# Interface variants of a minibinder against a STAS/SEC14 domain protein

Target, a STAS/SEC14 domain-containing protein from Gammaproteobacteria: MQHSAHGSYIIEQQSNILLVDVQEPFNDVTAENYHQDIKQLIEKMTGEPWGSLITFRGSSVFTPDAEQQLRETTQYRQEKGMIAIAVVILNSAYADMQQMQLQRIYHDCQIEFHVFSDSEIAADWLNDFIEQANSLKNKQRKA

Starting minibinder, 64 residues: MSLKDLKKAYKEAEEEFKELLEKLGFKPSEYYFSIQIEREPDRFIFYFYVDVDGEYYKFIIEKR

This is the structural model for those sequences.
Amino acid sequence: MQHSAHGSYIIEQQSNILLVDVQEPFNDVTAENYHQDIKQLIEKMTGEPWGSLITFRGSSVFTPDAEQQLRETTQYRQEKGMIAIAVVILNSAYADMQQMQLQRIYHDCQIEFHVFSDSEIAADWLNDFIEQANSLKNKQRKA
Amino acid sequence: MSLKDLKKAYKEAEEEFKELLEKLGFKPSEYYFSIQIEREPDRFIFYFYVDVDGEYYKFIIEKR
């Protein structure tokens, strides 16, 4: 029996932010579709610092295989200019475990990462972080 | 609390967290950490998760 897709996502781009809204954990079918869909959006943002705002709805605790897959896709995004990830975790009883798991994954990719209780404060932080990164880069070039 | 207050609260909480690490003998720039930020009607709560030589610690700082 073919493994059906599990988990769903909504992806969009706003300026230099990739917005991802995930309902339930991805299986391998959904993760592949996700990877294909983000490539076009990432190409529009390469060459300038950008970030991801990811909302996880439900208990999105990753298996070891999913954790490795997330590491690889995060490394790809970092190589394409991603400097920060803001995460929103909604309706989960395992927020501490999810935080520590994500921290472990993102530490290996050397990017700035934080979790927020809602998307409004997440977006505000992420936009500010990107703006500061651009400003510091220009000042240190000549300052 | 309003979005307008987030930037100030974030800066104050991060400074306080880094001062706490320094008082414990740890240089903040040497340790990876992440923050969970909760917005409530009357405060922000900052949970700092820091990895110190393979062990995770959580610091909680509130800003009103």

The site on the target comprised a strand (F113 to F116), the following loop (S117 and D118) and helices on either side. In the starting design, the binder's first strand paired with the target strand. Its first helix lay against the target helix bearing I121 and D128, while its second and third strands met the helix bearing D96 and M100.

All structures and binding outcomes described here were computed predictions, and none was measured experimentally. Each variant added one edit to the best design so far and was compared with it.

## 1. I37H

The binder with I37H was predicted to fall far short of the starting design. In the binder's first strand, I37 had packed against target F116 and formed backbone hydrogen bonds with V115 and S117. The variant could not be placed reliably on the target. A polar imidazole was probably a poor substitute for a hydrocarbon side chain beside the phenyl ring.

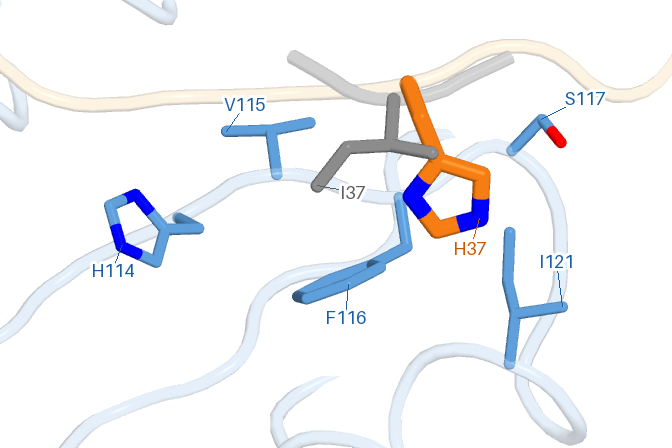
I37H laid onto the earlier pose, with the old side chain gray, the new one orange and target H114, V115, F116, S117 and I121 blue. Each close-up shows one of several predicted models, with close polar atoms joined by dashes; the description keeps to bonds found in a majority of the models.

## 2. I35H

With I35H, the binder's predicted hold on the target loosened. I35, also in the first strand, had rested against target H114 and paired through its backbone with V115. No dependable pose emerged for the variant. Isoleucine favors strand conformations and packs compactly, and histidine may have compromised both properties.

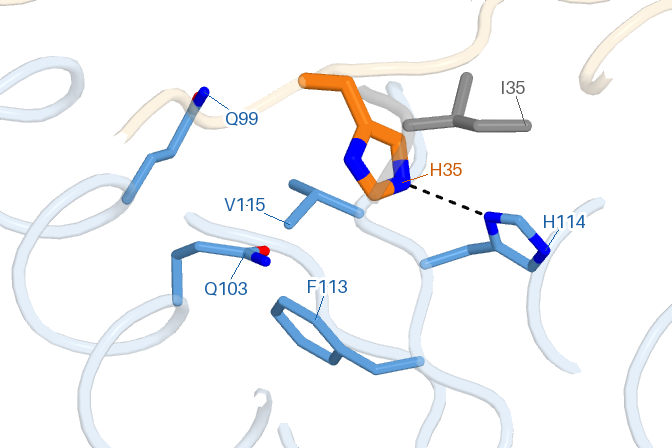
I35H shown with target Q99, Q103, F113, H114 and V115.

## 3. I35Y

I35Y, at the same strand position, strongly disfavored predicted binding. The bound arrangement was uncertain, leaving no evidence that tyrosine could take over the contact with target H114. Together with the histidine result, this suggested that the space beside the paired strands accommodated rings poorly, especially the larger one.

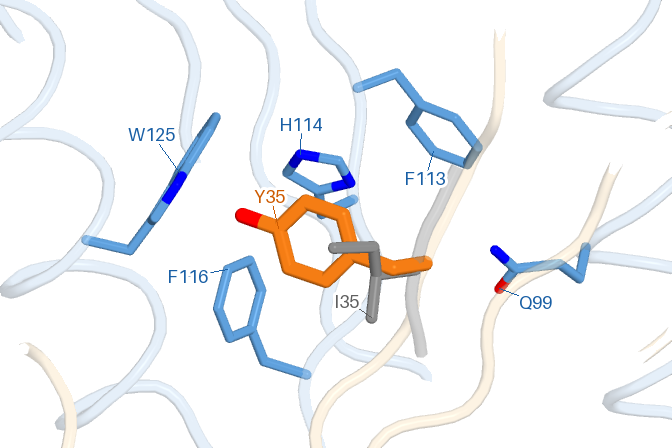
I35Y laid onto the earlier pose, with target Q99, F113, H114, F116 and W125.

## 4. S34N

Carrying S34N, the binder formed a weaker modelled interaction than the starting design. S34 in the first strand had hydrogen-bonded to target Q99 and Q103 while fitting against Q103 and F113. Asparagine can also form hydrogen bonds, but its longer side chain may not have fitted there. The variant's pose was too uncertain to confirm this.

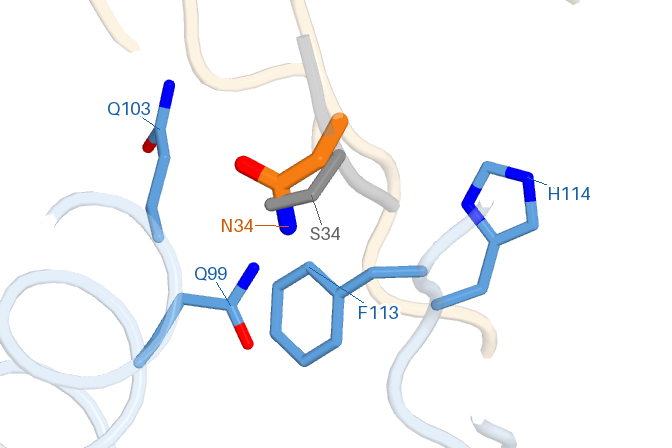
S34N shown with target Q99, Q103, F113 and H114.

## 5. L3E

The binder with L3E underperformed the starting design by a wide predicted margin. L3, in the first helix, had lain against target E120, I121 and D124. Although no reliable complex was obtained, glutamate would have replaced a hydrophobic contact with a negative charge beside acidic residues, making repulsion a likely cause.

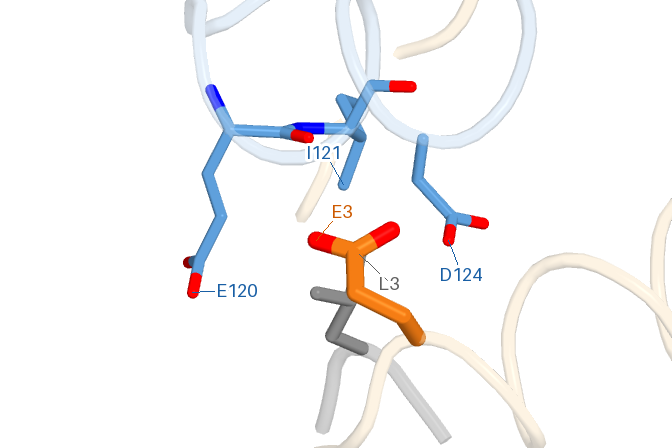
L3E laid onto the earlier pose, with target E120, I121 and D124.

## 6. Y56F

With Y56F, the computed hold on the target was essentially unchanged. Y56, in the binder's third strand, had packed against target M100. Phenylalanine retained that contact and also touched Q103. The tyrosine hydroxyl therefore appeared to contribute little, and the starting design remained the best design so far.

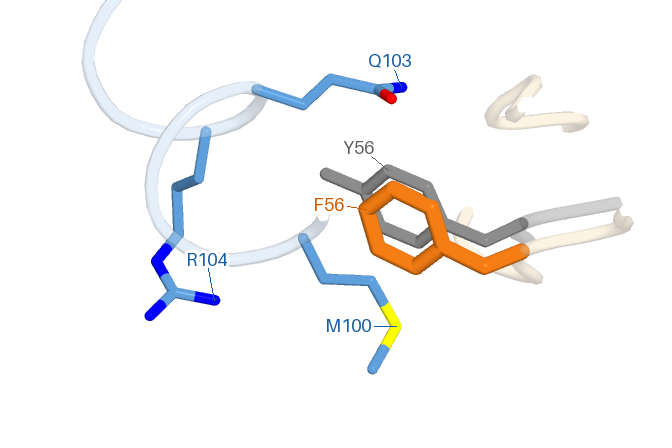
Y56F shown with target M100, Q103 and R104.

## 7. R39Y

R39Y, in the binder's first strand, heavily disfavored modelled binding. R39 had formed salt bridges with target D118 and E120, made a backbone hydrogen bond to S117 and leaned on I121. The variant had no well-defined binding position. Neutral tyrosine could not reproduce the charge pairing, which probably accounted for much of the loss.

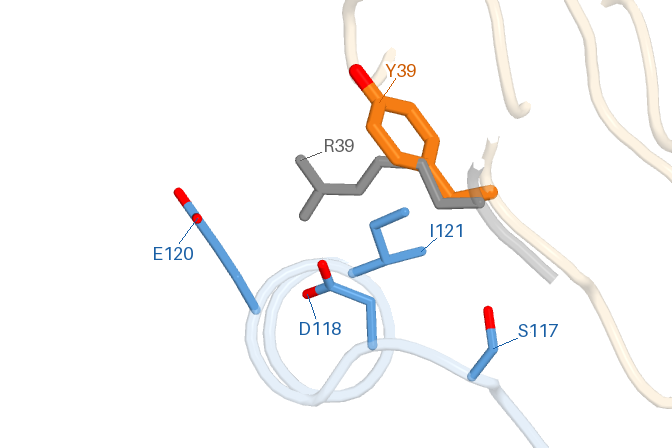
R39Y shown with target S117, D118, E120 and I121.

## 8. Y56D

Carrying Y56D, the binder was predicted to interact far more strongly than the starting design, and the edit was carried forward. Aspartate in the third strand still packed against target M100, as tyrosine had. Elsewhere, binder L3 gained contacts with target W125 and D128, and binder S34 gained a backbone hydrogen bond to target Q103.

The contact at position 56 did not itself explain the gain. A shorter side chain may have let the binder settle differently. Its negative charge may also have suited nearby target R104, although no salt bridge was seen between them.

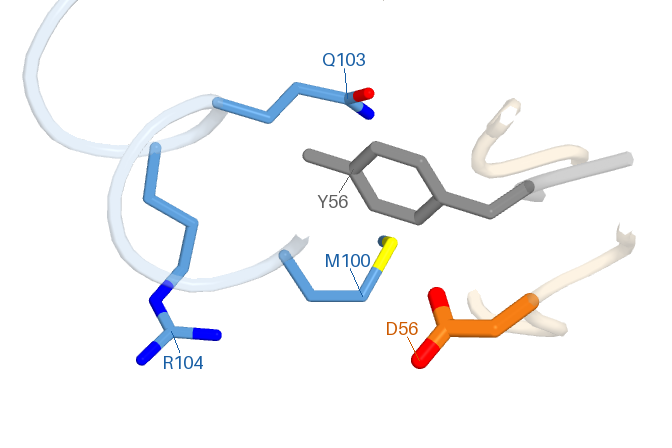
Y56D shown with target M100, Q103 and R104.

## 9. Y49Q

The binder with Y49Q was predicted to perform far below the best design so far, which now contained Y56D. In the second strand, Y49 had hydrogen-bonded to target D96 and packed along D96, Q99 and M100. No trustworthy pose was found with glutamine, which could offer hydrogen bonds but presumably lacked the reach and broad surface of tyrosine.

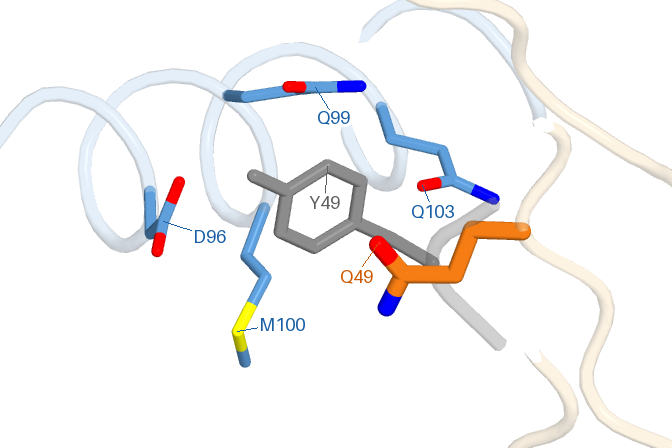
Y49Q shown with target D96, Q99, M100 and Q103.

## 10. I37Q

With I37Q, the modelled hold on the target loosened sharply. In the best design so far, binder I37 contacted target H114 and F116 while its backbone paired with V115 and S117. The variant's placement was unresolved. Flexible glutamine had now fared as poorly as rigid histidine, suggesting a need for a hydrophobic, strand-favoring side chain.

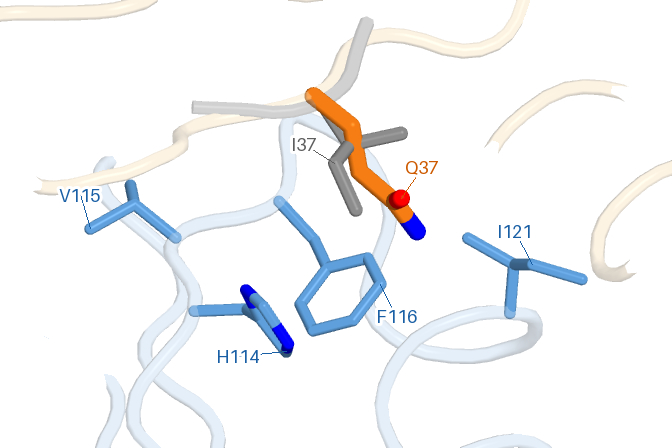
I37Q laid onto the earlier pose, with target H114, V115, F116 and I121.

## 11. Y49S

Y49S, in the binder's second strand, strongly disfavored computed binding and left the pose uncertain. Serine retained a hydroxyl but was probably too short to reach target D96 or cover Q99 and M100 as tyrosine had. As with glutamine, a polar group without the supporting ring appeared insufficient.

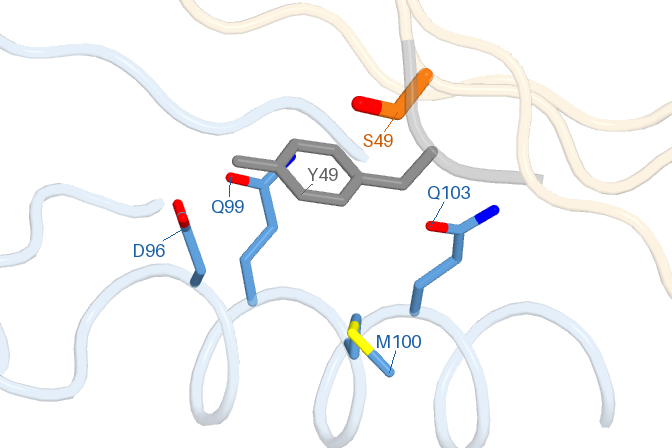
Y49S shown with target D96, Q99, M100 and Q103.

## 12. S34A

Carrying S34A, the binder formed a much weaker predicted interaction than the best design so far. The edit removed the first-strand hydroxyl that had bonded to target Q99 and Q103, and the complex could no longer be modelled with confidence. Since alanine should have fitted wherever serine did, small size alone appeared not to satisfy this position.

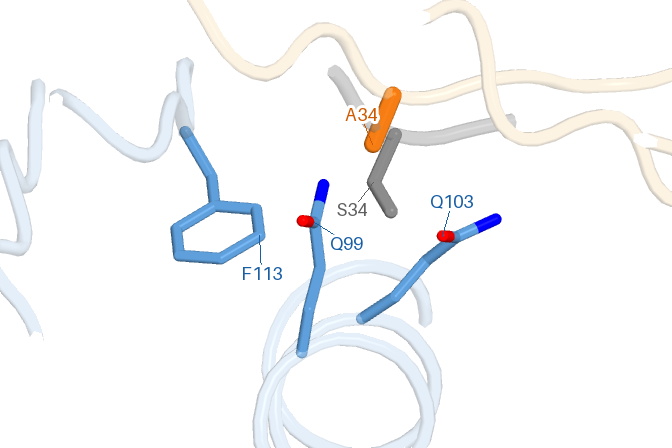
S34A shown with target Q99, Q103 and F113.

## 13. L3Y

The binder with L3Y roughly matched the best design so far in predicted binding, and the edit was not retained. Leucine in the first helix had contacted target D124, W125 and D128. Tyrosine kept these contacts, reached I121 and hydrogen-bonded to D128. Binder R39 also gained packing against target D118, as did binder F44 against target I121.

The added contacts brought no clear advantage. Position 3 seemed to accept a larger neutral side chain, in contrast to the acidic one tried earlier.

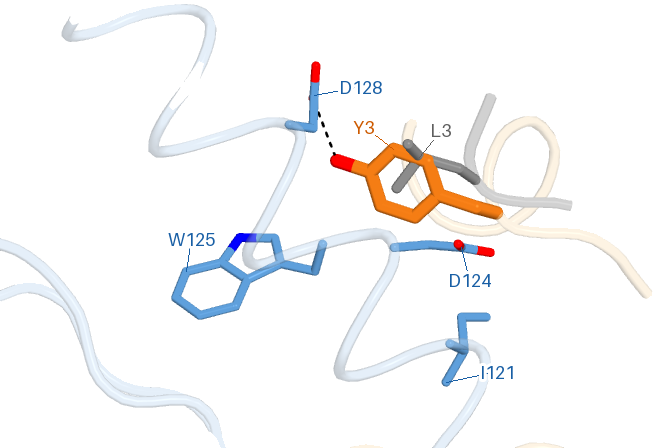
L3Y shown with target I121, D124, W125 and D128.

## 14. S34P

With S34P, the binder's expected hold on the target became much looser. Serine had bonded to target Q99 and Q103 and sat against F113, whereas the proline variant gave no credible pose. Proline lacks both a hydroxyl and a backbone amide hydrogen, so it probably removed hydrogen bonding while also distorting the first strand.

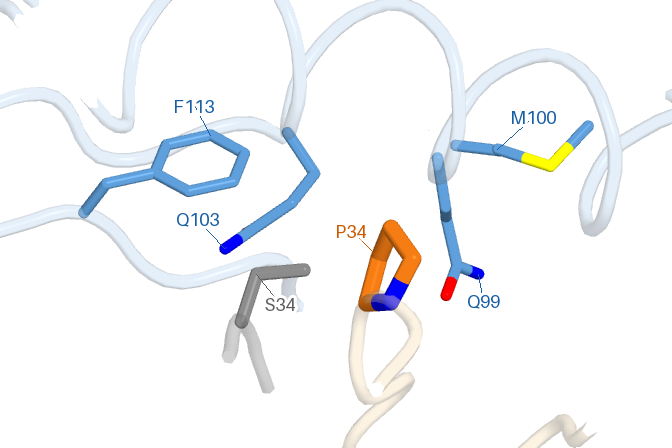
S34P shown with target Q99, M100, Q103 and F113.

## 15. Y10L

Y10L, in the binder's first helix, favored predicted binding, making Y10L+Y56D the best design so far. Y10 had packed against target H114, while leucine only grazed it, so the contacts did not explain the improvement. Leucine might have stabilized the helix or eased crowding next to the paired strands.

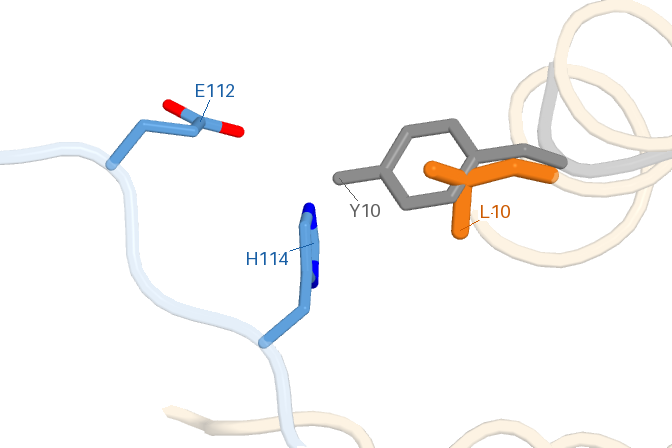
Y10L shown with target E112 and H114.

## 16. R39E

Carrying R39E, the binder formed a far weaker computed interaction than the best design so far. Arginine in the first strand had paired with target D118 and E120 and rested on I121. The variant could not be positioned reliably, and its reversed charge was probably repelled by that acidic patch. Alongside R39Y, this pointed to a preference for positive charge.

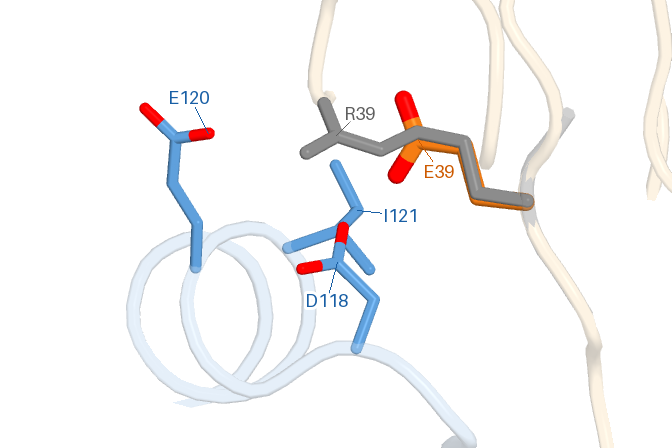
R39E laid onto the earlier pose, with target D118, E120 and I121.

## 17. D51Y

The binder with D51Y was predicted to outbind the best design so far, and the edit was kept. At this second-strand position, both aspartate and tyrosine made only marginal contact with target Q103. Binder L10 gained packing against target H114, while binder Y49 lost its contact with target M100. These shifts offered no clear explanation, although tyrosine's greater preference for strands may have steadied the binder's sheet.

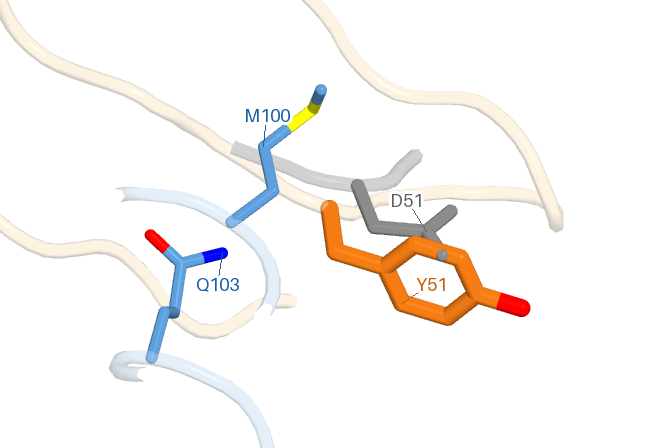
D51Y shown with target M100 and Q103.

## Final design and interface preferences

The best design overall was Y10L+D51Y+Y56D. Its interface was modelled with confidence, and its predicted binding was far better than that of the starting design.

Final sequence: MSLKDLKKALKEAEEEFKELLEKLGFKPSEYYFSIQIEREPDRFIFYFYVYVDGEDYKFIIEKR

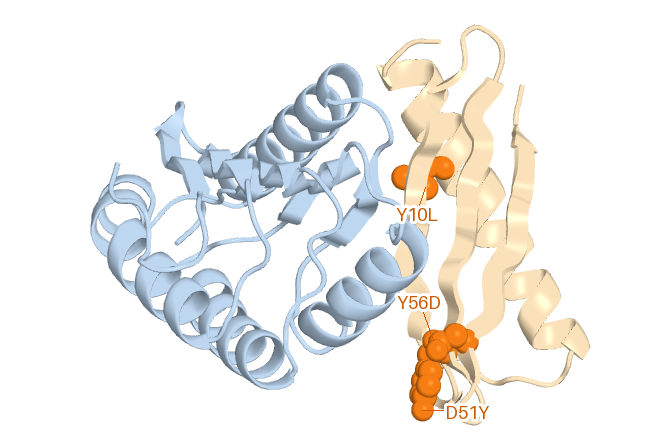
The whole final complex, with the target pale blue, the binder pale orange and the side chains changed by Y10L+D51Y+Y56D as orange spheres.

The predictions favored a binder strand paired with target V115 and S117, with branched hydrophobic residues at binder positions 35 and 37 covering target H114 and F116. They also favored a small hydroxyl side chain at binder position 34 for target Q99 and Q103, arginine at 39 for target D118 and E120, and tyrosine at 49 for target D96 and Q99. Leucine and tyrosine served about equally at binder position 3. Binder K7 and K58 formed salt bridges with target D128 and D96, respectively, but were never varied.

Predicted gains came from around this core: aspartate in place of an aromatic ring at binder position 56, leucine at 10 and tyrosine at 51. On the binder, the predictions argued against glutamate at 3, loss of the positive charge at 39, rings at 35, polar residues at 37, smaller polar residues at 49, and asparagine, alanine or proline at 34.